# Side-chain swaps in a minibinder against a Pseudoalteromonas HPt domain protein

The target is an HPt domain-containing protein from Pseudoalteromonas, and the sequence used here may represent a single domain of it. Its binding site is a helical surface on which hydrophobic side chains lie among lysines and asparagines.

Target sequence: MNTQPDELKTLNRSTIIDLVGDEPDKIKKFHSEFLAQAASVLKTIVKSFNINDFGELKSQAHFLKTSARAVGAERSAYFLETIEHYSLAKNKAAIKQVIIKLNSEFIAIKKELTNGE

Starting minibinder, 69 residues: SREQKERIFRLAQELADEDDPEERMKIARELKGALKEAGNPLAEAFEREVETGGNLLGAALEVAFSVAN

Co-folded model of the target and the binder:
């Protein structure tokens, strides 16, 4: 993976516009639904992390990554893919650091949805 | 208040970053107090995780997400 996370967008609005058209209220609803799903899946990811269930960790990260890509949450998808890779390697310390960064990315999404940039 | 939210956010981040069991519990007890003092909706759920030795990392991240603007 040669792409750096700083080069990726928190929310790429072109992706969702291509999917559902330039309908601001509908786009905001899709982004909000993603964020709610993301918060829920992150709880499962952390539970799996706590018990060293790397298979479930990878599976849940993969599941959410698909949703993140669909809505244009590029940096979220990068961190989720990174969690998949570290889960295969069973690198618990690295997974923890990416989980923390992923939560910070969800906070960034929340701020974008609140501030309407 | 904004000062209460900022303290809660810092404590939640410190808890998430801390790996030492004794320090984690010290930070967790401080965060519990700060949540109760602020009347934060997550105070009871967080207290349960502290008391049961449950998912402190997940609870810390949820608190940070909740109070962030």
């Amino acid at each position: 993976m040669n792409t750096q996370p700083d080069e990726l967008k928190t929310l790429n609005r072109s992706t969702i516009i291509d999917l559902v058209g330039d309908e601001p209220d509908k786009i905001k609803k899709f982004h909000s639904e993603f964020l709610a799903q993301a918060a829920s899946v992150l709880k499962t990811i952390v539970k799996s992390f706590n018990i060293n269930d790397f298979g479930e960790l990878k599976s849940q990260a993969h599941f959410l990554k698909t949703s993140a890509r669909a809505v244009g949450a590029e940096r979220s998808a990068y961190f989720l893919e990174t969690i998949e890779h570290y889960s295969l390697a069973k690198n618990k310390a690295a997974i923890k650091q990416v989980i923390i960064k992923l939560n910070s990315e969800f906070i960034a999404i929340k701020k974008e949805l609140t501030n309407g940039e | 208040s904004r000062e209460q939210k900022e303290r809660i956010f810092r404590l939640a981040q410190e808890l998430a970053d801390e790996d030492d069991p004794e320090e984690r519990m010290k930070i967790a007890r401080e965060l519990k107090g700060a949540l109760k003092e602020a009347g934060n909706p997550l105070a009871e759920a967080f207290e349960r995780e502290v008391e049961t030795g449950g998912n402190l990392l997940g609870a810390a991240l949820e608190v940070a997400f909740s109070v962030a603007n």

The structures and effects on binding are computed rather than measured, each effect reflecting how a prediction model rates the interface. Every design is made from, and compared with, the best one so far, called the reference, which is initially the starting minibinder. All swaps are in the binder.

## Glu18Trp

Glu18 lies in the loop after helix 1 and only grazes target Lys96. With tryptophan in its place, predicted affinity decreases. The new ring is just as peripheral, and binder Arg24 is no longer near the like charge of Lys96. That separation should, if anything, help, so the contacts do not explain the loss.

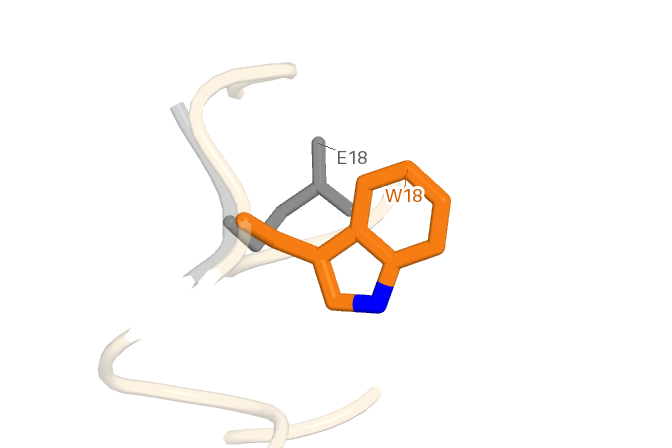
Glu18Trp, with the old side chain in gray and the new in orange; target residues, blue in other close-ups, are too distant to appear. Each close-up shows one of several predicted models, with close polar atoms joined by dashes; the text counts only contacts that most of the models share.

## Thr52Ser

Thr52, in helix 3, has no lasting contact with the target. The swap to serine is predicted to weaken binding greatly. Serine, which lacks only a methyl group, does not engage the target either, and the interface offers no reason for so large an effect.

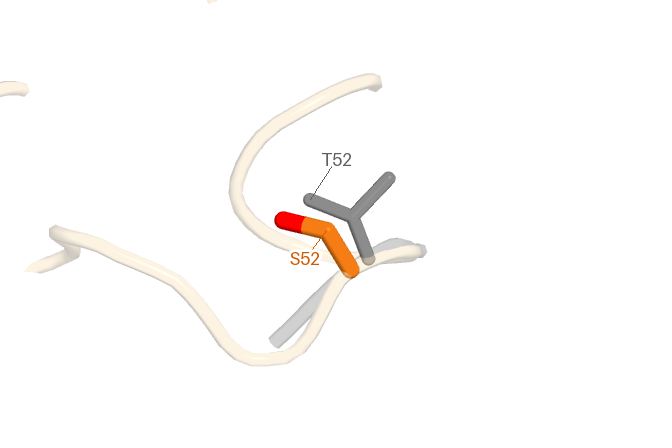
Thr52Ser, with no target residue near enough to draw.

## Glu18Asp + Glu62Gly

This design shortens loop residue Glu18, at the fringe of target Lys96, and removes the side chain of Glu62 in helix 4, which lies against target Lys43 in a salt bridge. Predicted affinity decreases sharply, and the binder cannot be placed reliably. Glycine forfeits the charge pair and tends to destabilize helices, making it the likelier cause, although neither swap is tested alone.

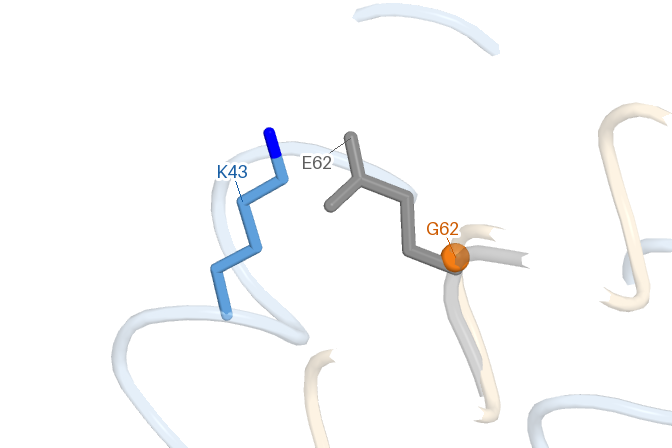
Glu62Gly beside target Lys43, with the variant laid onto the reference pose.

## Ala16Tyr + Ala68Tyr

Ala16 in helix 1 rests on target Ile100, and Ala68 in the terminal loop on target Ile107; they also form backbone hydrogen bonds with target Lys96 and Lys110, respectively. With tyrosine at both, the design is predicted to bind far more weakly. No dependable complex emerges. The rings may be too bulky where the chains approach closely, but either swap could be responsible.

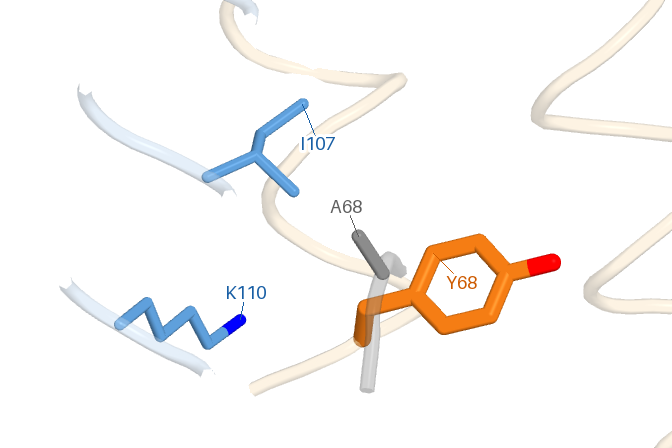
Ala68Tyr, superimposed on the reference pose, with target Ile107 and Lys110.

## Phe65Thr

Phe65 projects from helix 4 against target Leu35, Phe106, Ile107 and Lys110, with a backbone hydrogen bond to that lysine. Threonine here is predicted to diminish binding severely, leaving the binder's position uncertain. A short, partly polar side chain probably cannot cover the hydrophobic patch that the ring spans.

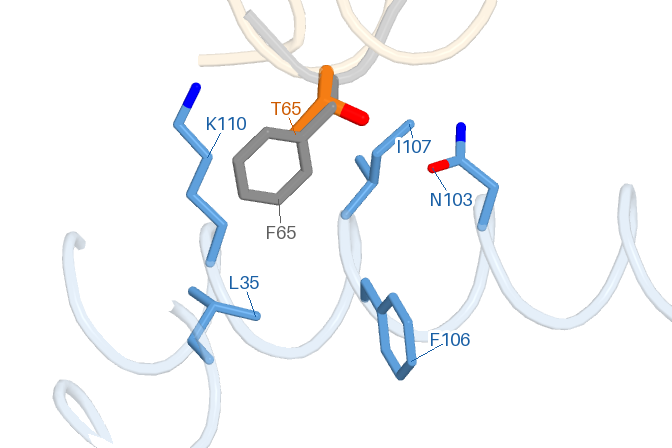
Phe65Thr, laid onto the reference pose, among target Leu35, Asn103, Phe106, Ile107 and Lys110.

## Leu61Tyr

Leu61, a turn earlier in helix 4, lies against target Asn103 and makes a backbone hydrogen bond to it. When it becomes tyrosine, predicted affinity decreases steeply. The modelled complex is too doubtful to yield contacts, but a long, rigid ring plausibly does not fit between the helices.

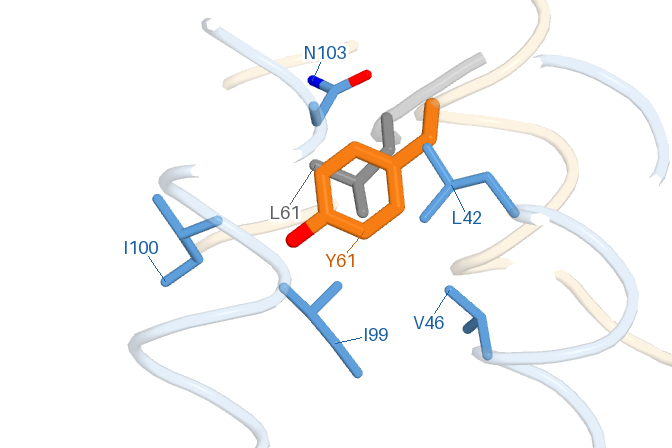
Leu61Tyr with target Leu42, Val46, Ile99, Ile100 and Asn103.

## Ala16Val + Leu61Gln

Valine replaces Ala16, next to target Lys96 and Ile100, while glutamine replaces Leu61, against target Asn103. The pair is predicted to weaken binding greatly, and no clear binding mode remains. Crowding by the branched valine and burial of a polar amide are both possible reasons.

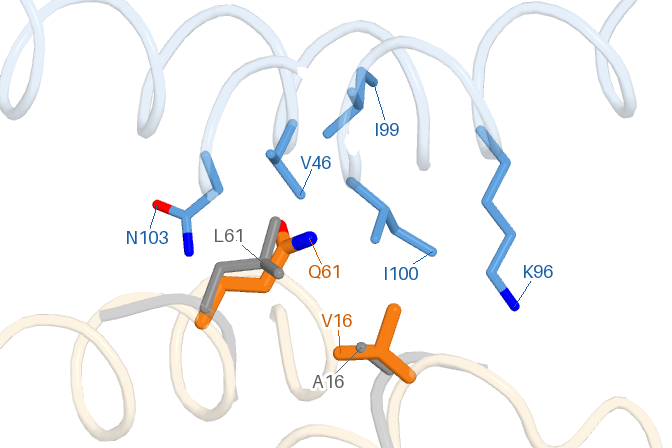
Ala16Val + Leu61Gln, laid onto the reference pose, with target Val46, Lys96, Ile99, Ile100 and Asn103.

## Glu18Trp + Phe65Val

The swap at Glu18, on the margin of target Lys96, now accompanies valine in place of Phe65, whose ring covers the patch around target Phe106. This design is predicted to bind much more weakly, and its docking is unresolved. Since Glu18Trp alone costs less, the missing ring probably adds to the loss, suggesting that a small hydrophobic residue is insufficient at position 65.

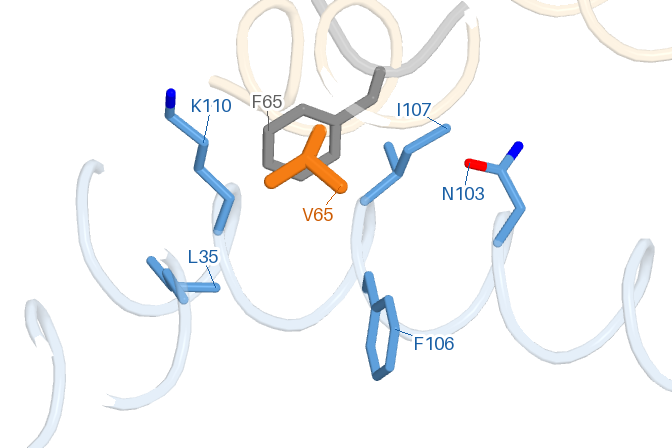
Phe65Val facing target Leu35, Asn103, Phe106, Ile107 and Lys110.

## Asp19Gln + Phe65Glu

Loop residue Asp19 forms a salt bridge with target Lys96, while Phe65 occupies the hydrophobic patch. Making the first neutral and the second acidic produces a large decrease in predicted affinity. No trustworthy arrangement is found. The design gives up a charge pair and presents a carboxylate to a largely nonpolar surface, and both changes may contribute.

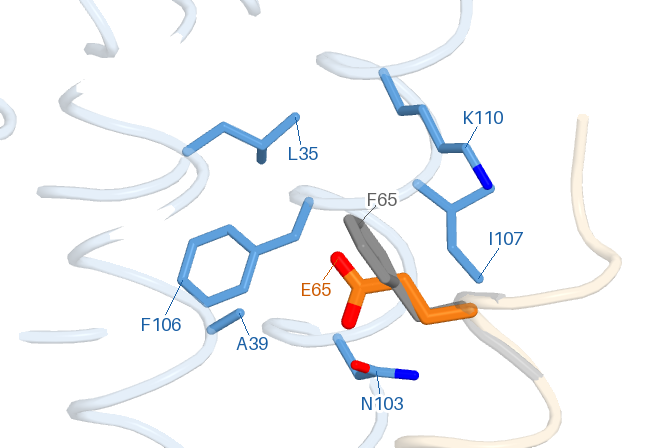
Phe65Glu, superimposed on the reference pose, with target Leu35, Ala39, Asn103, Phe106, Ile107 and Lys110.

## Leu61Gln

Here glutamine replaces Leu61, the neighbour of target Asn103, with Ala16 left intact. The single swap is predicted to diminish binding greatly, again without a settled position for the binder. Valine at position 16 is therefore not needed for such a loss. Target Val46, Ile99 and Ile100 are nearby and probably make poor surroundings for an amide.

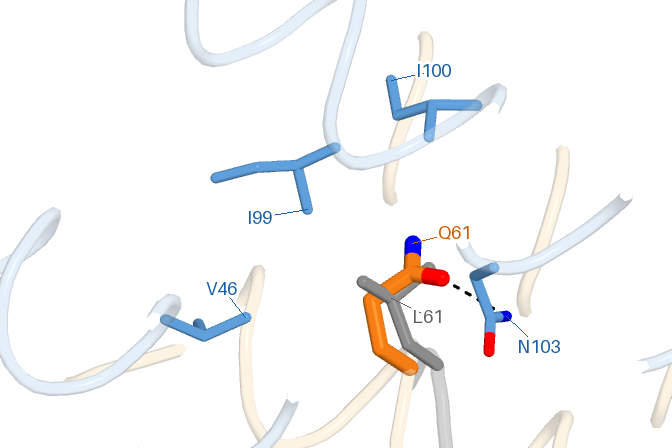
Leu61Gln with target Val46, Ile99, Ile100 and Asn103.

## Ala16Leu + Ser66Gln

Ala16, against target Ile100, becomes leucine, and Ser66 in helix 4, which has a backbone hydrogen bond with target Lys110, becomes glutamine. Predicted affinity decreases drastically, and the interface cannot be modelled with confidence. Every design that enlarges Ala16 fares badly, consistent with limited space, but each carries another swap that could account for the result.

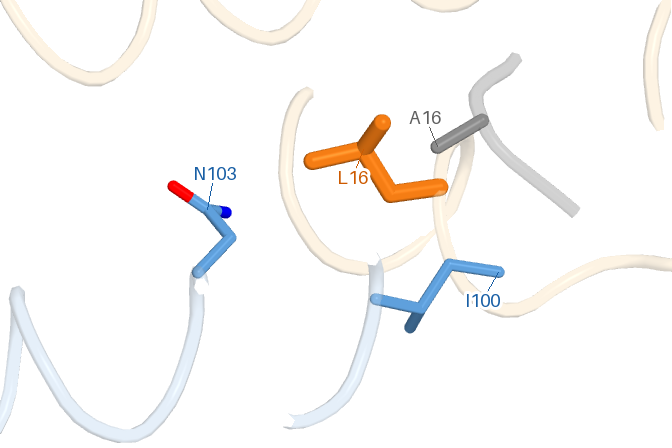
Ala16Leu beside target Ile100 and Asn103.

## Asp17Glu + Ala64Gln

Asp17 in helix 1 only brushes target Lys96 and Ile100, and Ala64 in helix 4 scarcely reaches target Asn103 and Ile107. Lengthening both is predicted to strengthen binding, and this design becomes the reference.

Glu17 remains marginal, whereas Gln64 hydrogen-bonds to Asn103 and lies against Ile107. Glutamine seems suited to this mixed surface, offering an amide to the asparagine and methylene groups to the isoleucine. The contacts point to position 64, although a contribution from Glu17, generally a better helix former than aspartate, cannot be excluded.

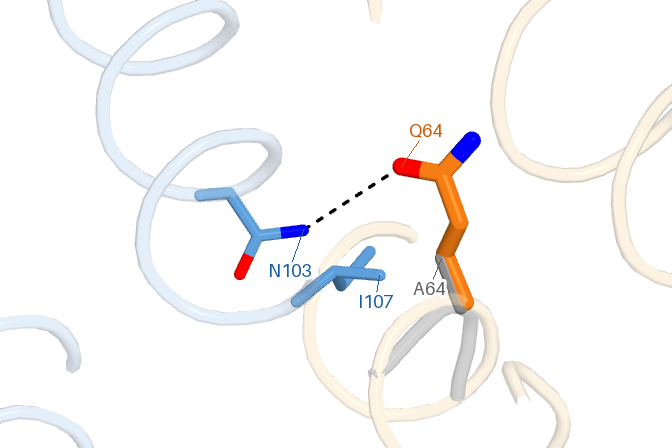
Ala64Gln with target Asn103 and Ile107.

## Thr52Ser on the Asp17Glu + Ala64Gln background

Thr52 in helix 3 still has no persistent partner on the target. Swapping it for serine in this reference leaves predicted affinity essentially unchanged, and the swap is not kept. Ser52 gains no contact, though binder Arg24 loses its proximity to target Lys96. The contrast with the earlier large loss suggests that the effect of a swap can depend on the rest of the sequence.

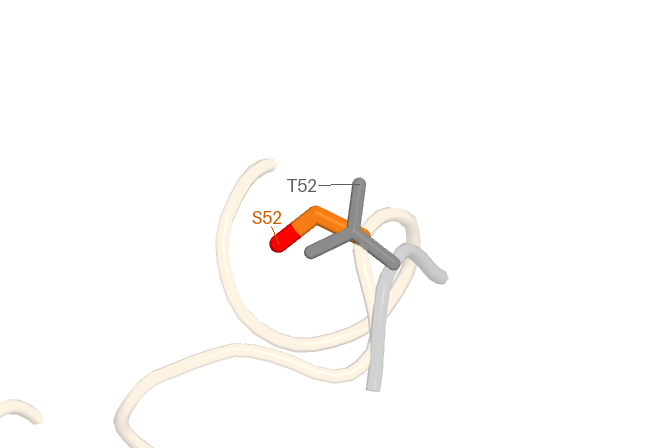
Thr52Ser, again with no target residue within drawing distance.

## Gly54Glu

Gly54 sits in the loop before helix 4 and does not consistently touch the target. Glutamate here is predicted to boost binding, and it joins Glu17 and Gln64 in the reference.

Glu54 only skims target Asn50, which hardly explains the gain. Binder Arg24 is no longer close to target Lys96, but the same separation accompanies Glu18Trp and the second Thr52Ser design without benefit. A less flexible loop, or added negative charge near a lysine-rich site, may be responsible.

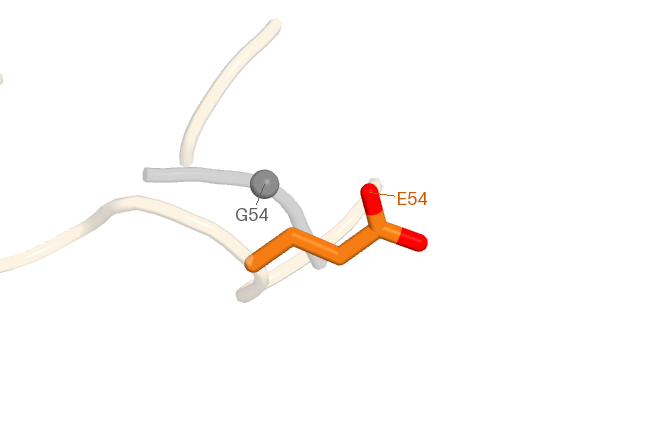
Gly54Glu, with no target residue close enough to be shown.

## Leu61Thr + Gln64Met

Leu61 and Gln64 both engage target Asn103 from helix 4, and Gln64 also rests on target Ile107. With threonine and methionine, respectively, the design is predicted to bind about as tightly as the reference, which stands.

Thr61 preserves the packing and backbone hydrogen bond with Asn103, while Met64 makes only glancing contact. Compact threonine may fit where tyrosine and glutamine do not, although the background differs. The hydrogen bond from Gln64 appears dispensable in this combination.

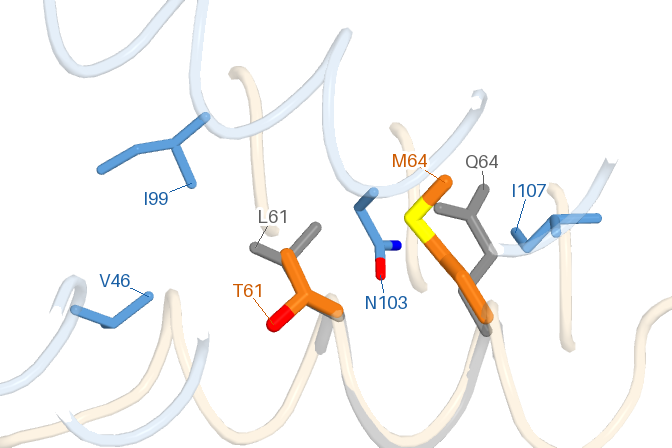
Leu61Thr + Gln64Met with target Val46, Ile99, Asn103 and Ile107.

## Phe65Ala + Ala68Gln

Phe65, on the hydrophobic patch, shrinks to alanine, and Ala68, against target Ile107 and Lys110, grows to glutamine. Together they are predicted to weaken binding.

Ala65 touches only Ile107, and Gln68 has no stable contact. Binder Phe9 (helix 1) and Gln64 also lose their packing against Ile107, and Ser66 its backbone hydrogen bond to Lys110. This end of the interface seems to loosen as a unit, and a new contact between binder Leu61 and target Ile100 does not compensate.

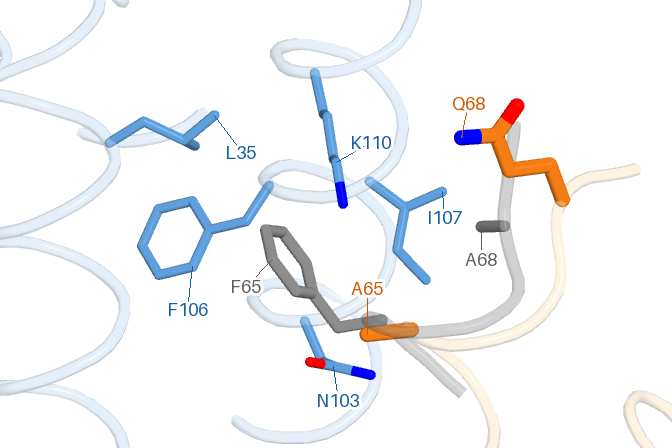
Phe65Ala + Ala68Gln with target Leu35, Asn103, Phe106, Ile107 and Lys110.

## Asn55Asp

Asn55, in the loop before helix 4, hydrogen-bonds to target Asn50. Predicted affinity decreases with aspartate, despite its similar shape. A hydrogen bond to Asn50 persists, so the contacts leave the loss unexplained. Placing another negative charge directly beside binder Glu54 is one possible cost.

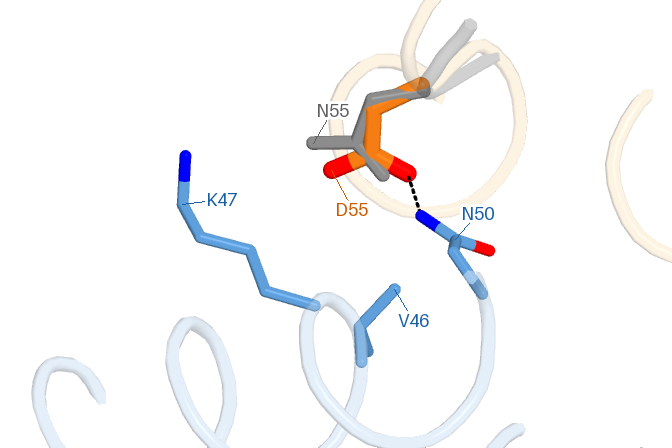
Asn55Asp near target Val46, Lys47 and Asn50.

## Leu57Asn

Leu57, early in helix 4, nestles against target Val46 and Phe49. The asparagine design is predicted to bind far more weakly and has no well-defined placement. Because the two side chains are broadly similar in shape, the likely cause is a polar amide facing a hydrophobic surface that cannot satisfy its hydrogen bonds.

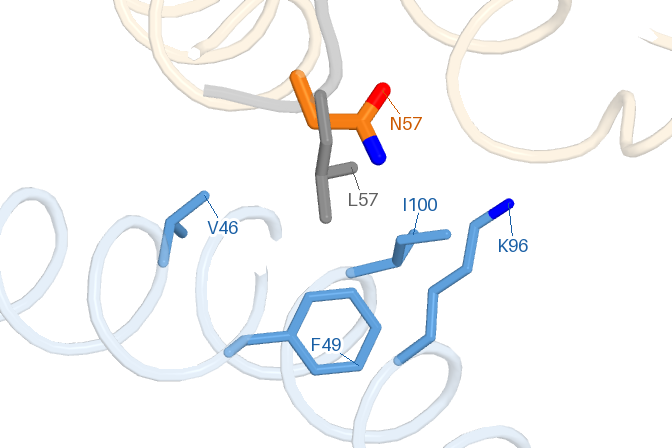
Leu57Asn, laid onto the reference pose, with target Val46, Phe49, Lys96 and Ile100.

## Gln64His

Gln64 spans target Asn103 and Ile107. Histidine makes no appreciable difference to predicted binding, and the reference keeps glutamine. His64 reproduces both the hydrogen bond and the packing, although binder Phe9 loses contact with Ile107 and binder Leu61 its backbone hydrogen bond to Asn103. Like the methionine design, this suggests that position 64 accepts several medium-sized side chains.

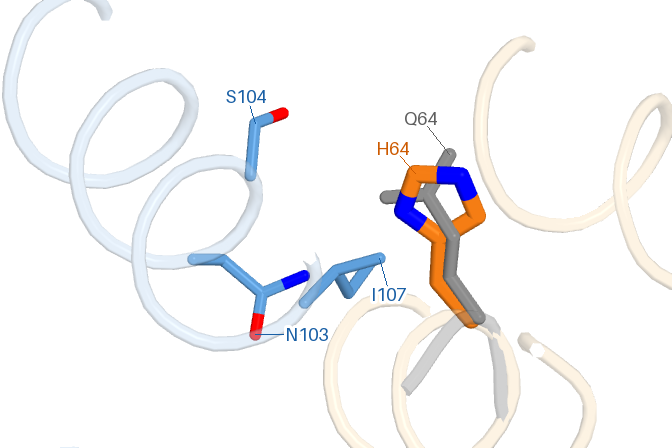
Gln64His with target Asn103, Ser104 and Ile107.

## Asp17Glu + Gly54Glu + Ala64Gln

The best design of the series carries these three swaps. It is predicted to bind far more tightly than the starting minibinder, and its interface is modelled with confidence.

Final sequence: SREQKERIFRLAQELAEEDDPEERMKIARELKGALKEAGNPLAEAFEREVETGENLLGAALEVQFSVAN

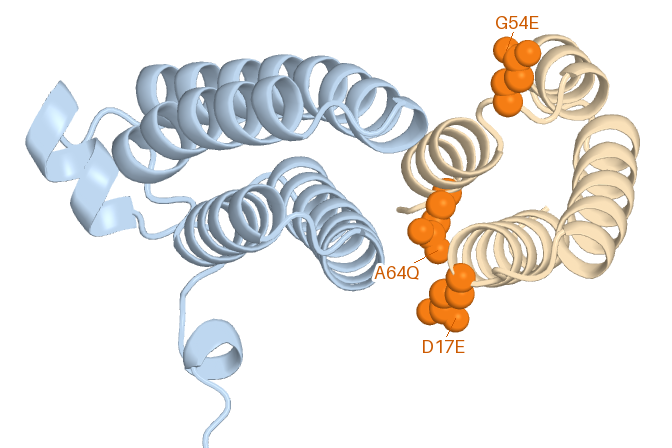
The final complex, with the target in pale blue, the binder in pale orange and the side chains that differ from the start as orange spheres.

## What the predictions favor at this site

Binder helix 4 carries most of the interface. The predictions favor a large hydrophobic side chain at position 65, with phenylalanine the best tried, against target Leu35, Phe106 and Ile107, and leucine at 57 against target Val46 and Phe49. Position 61 suits leucine, with threonine tolerated alongside Met64. At 64, the better designs have a side chain longer than alanine facing target Asn103 and Ile107, and glutamine and histidine perform comparably.

Around this core, the favored design keeps acidic Asp19 and Glu62 opposite target Lys96 and Lys43, and neutral Asn55 opposite target Asn50. It has glutamate at 17 and 54, despite little direct contact, and small residues at 16, 66 and 68, where backbone hydrogen bonds form. The evidence for the salt bridges, the small residues and Glu17 comes only from paired swaps.

The clearest changes to avoid are shrinking Phe65, placing an amide at 57 or 61, and introducing tyrosine at 61. Aspartate at 55 and tryptophan at 18 carry smaller predicted costs. Even a conservative swap without target contacts, such as Thr52Ser, can be costly in one background and neutral in another.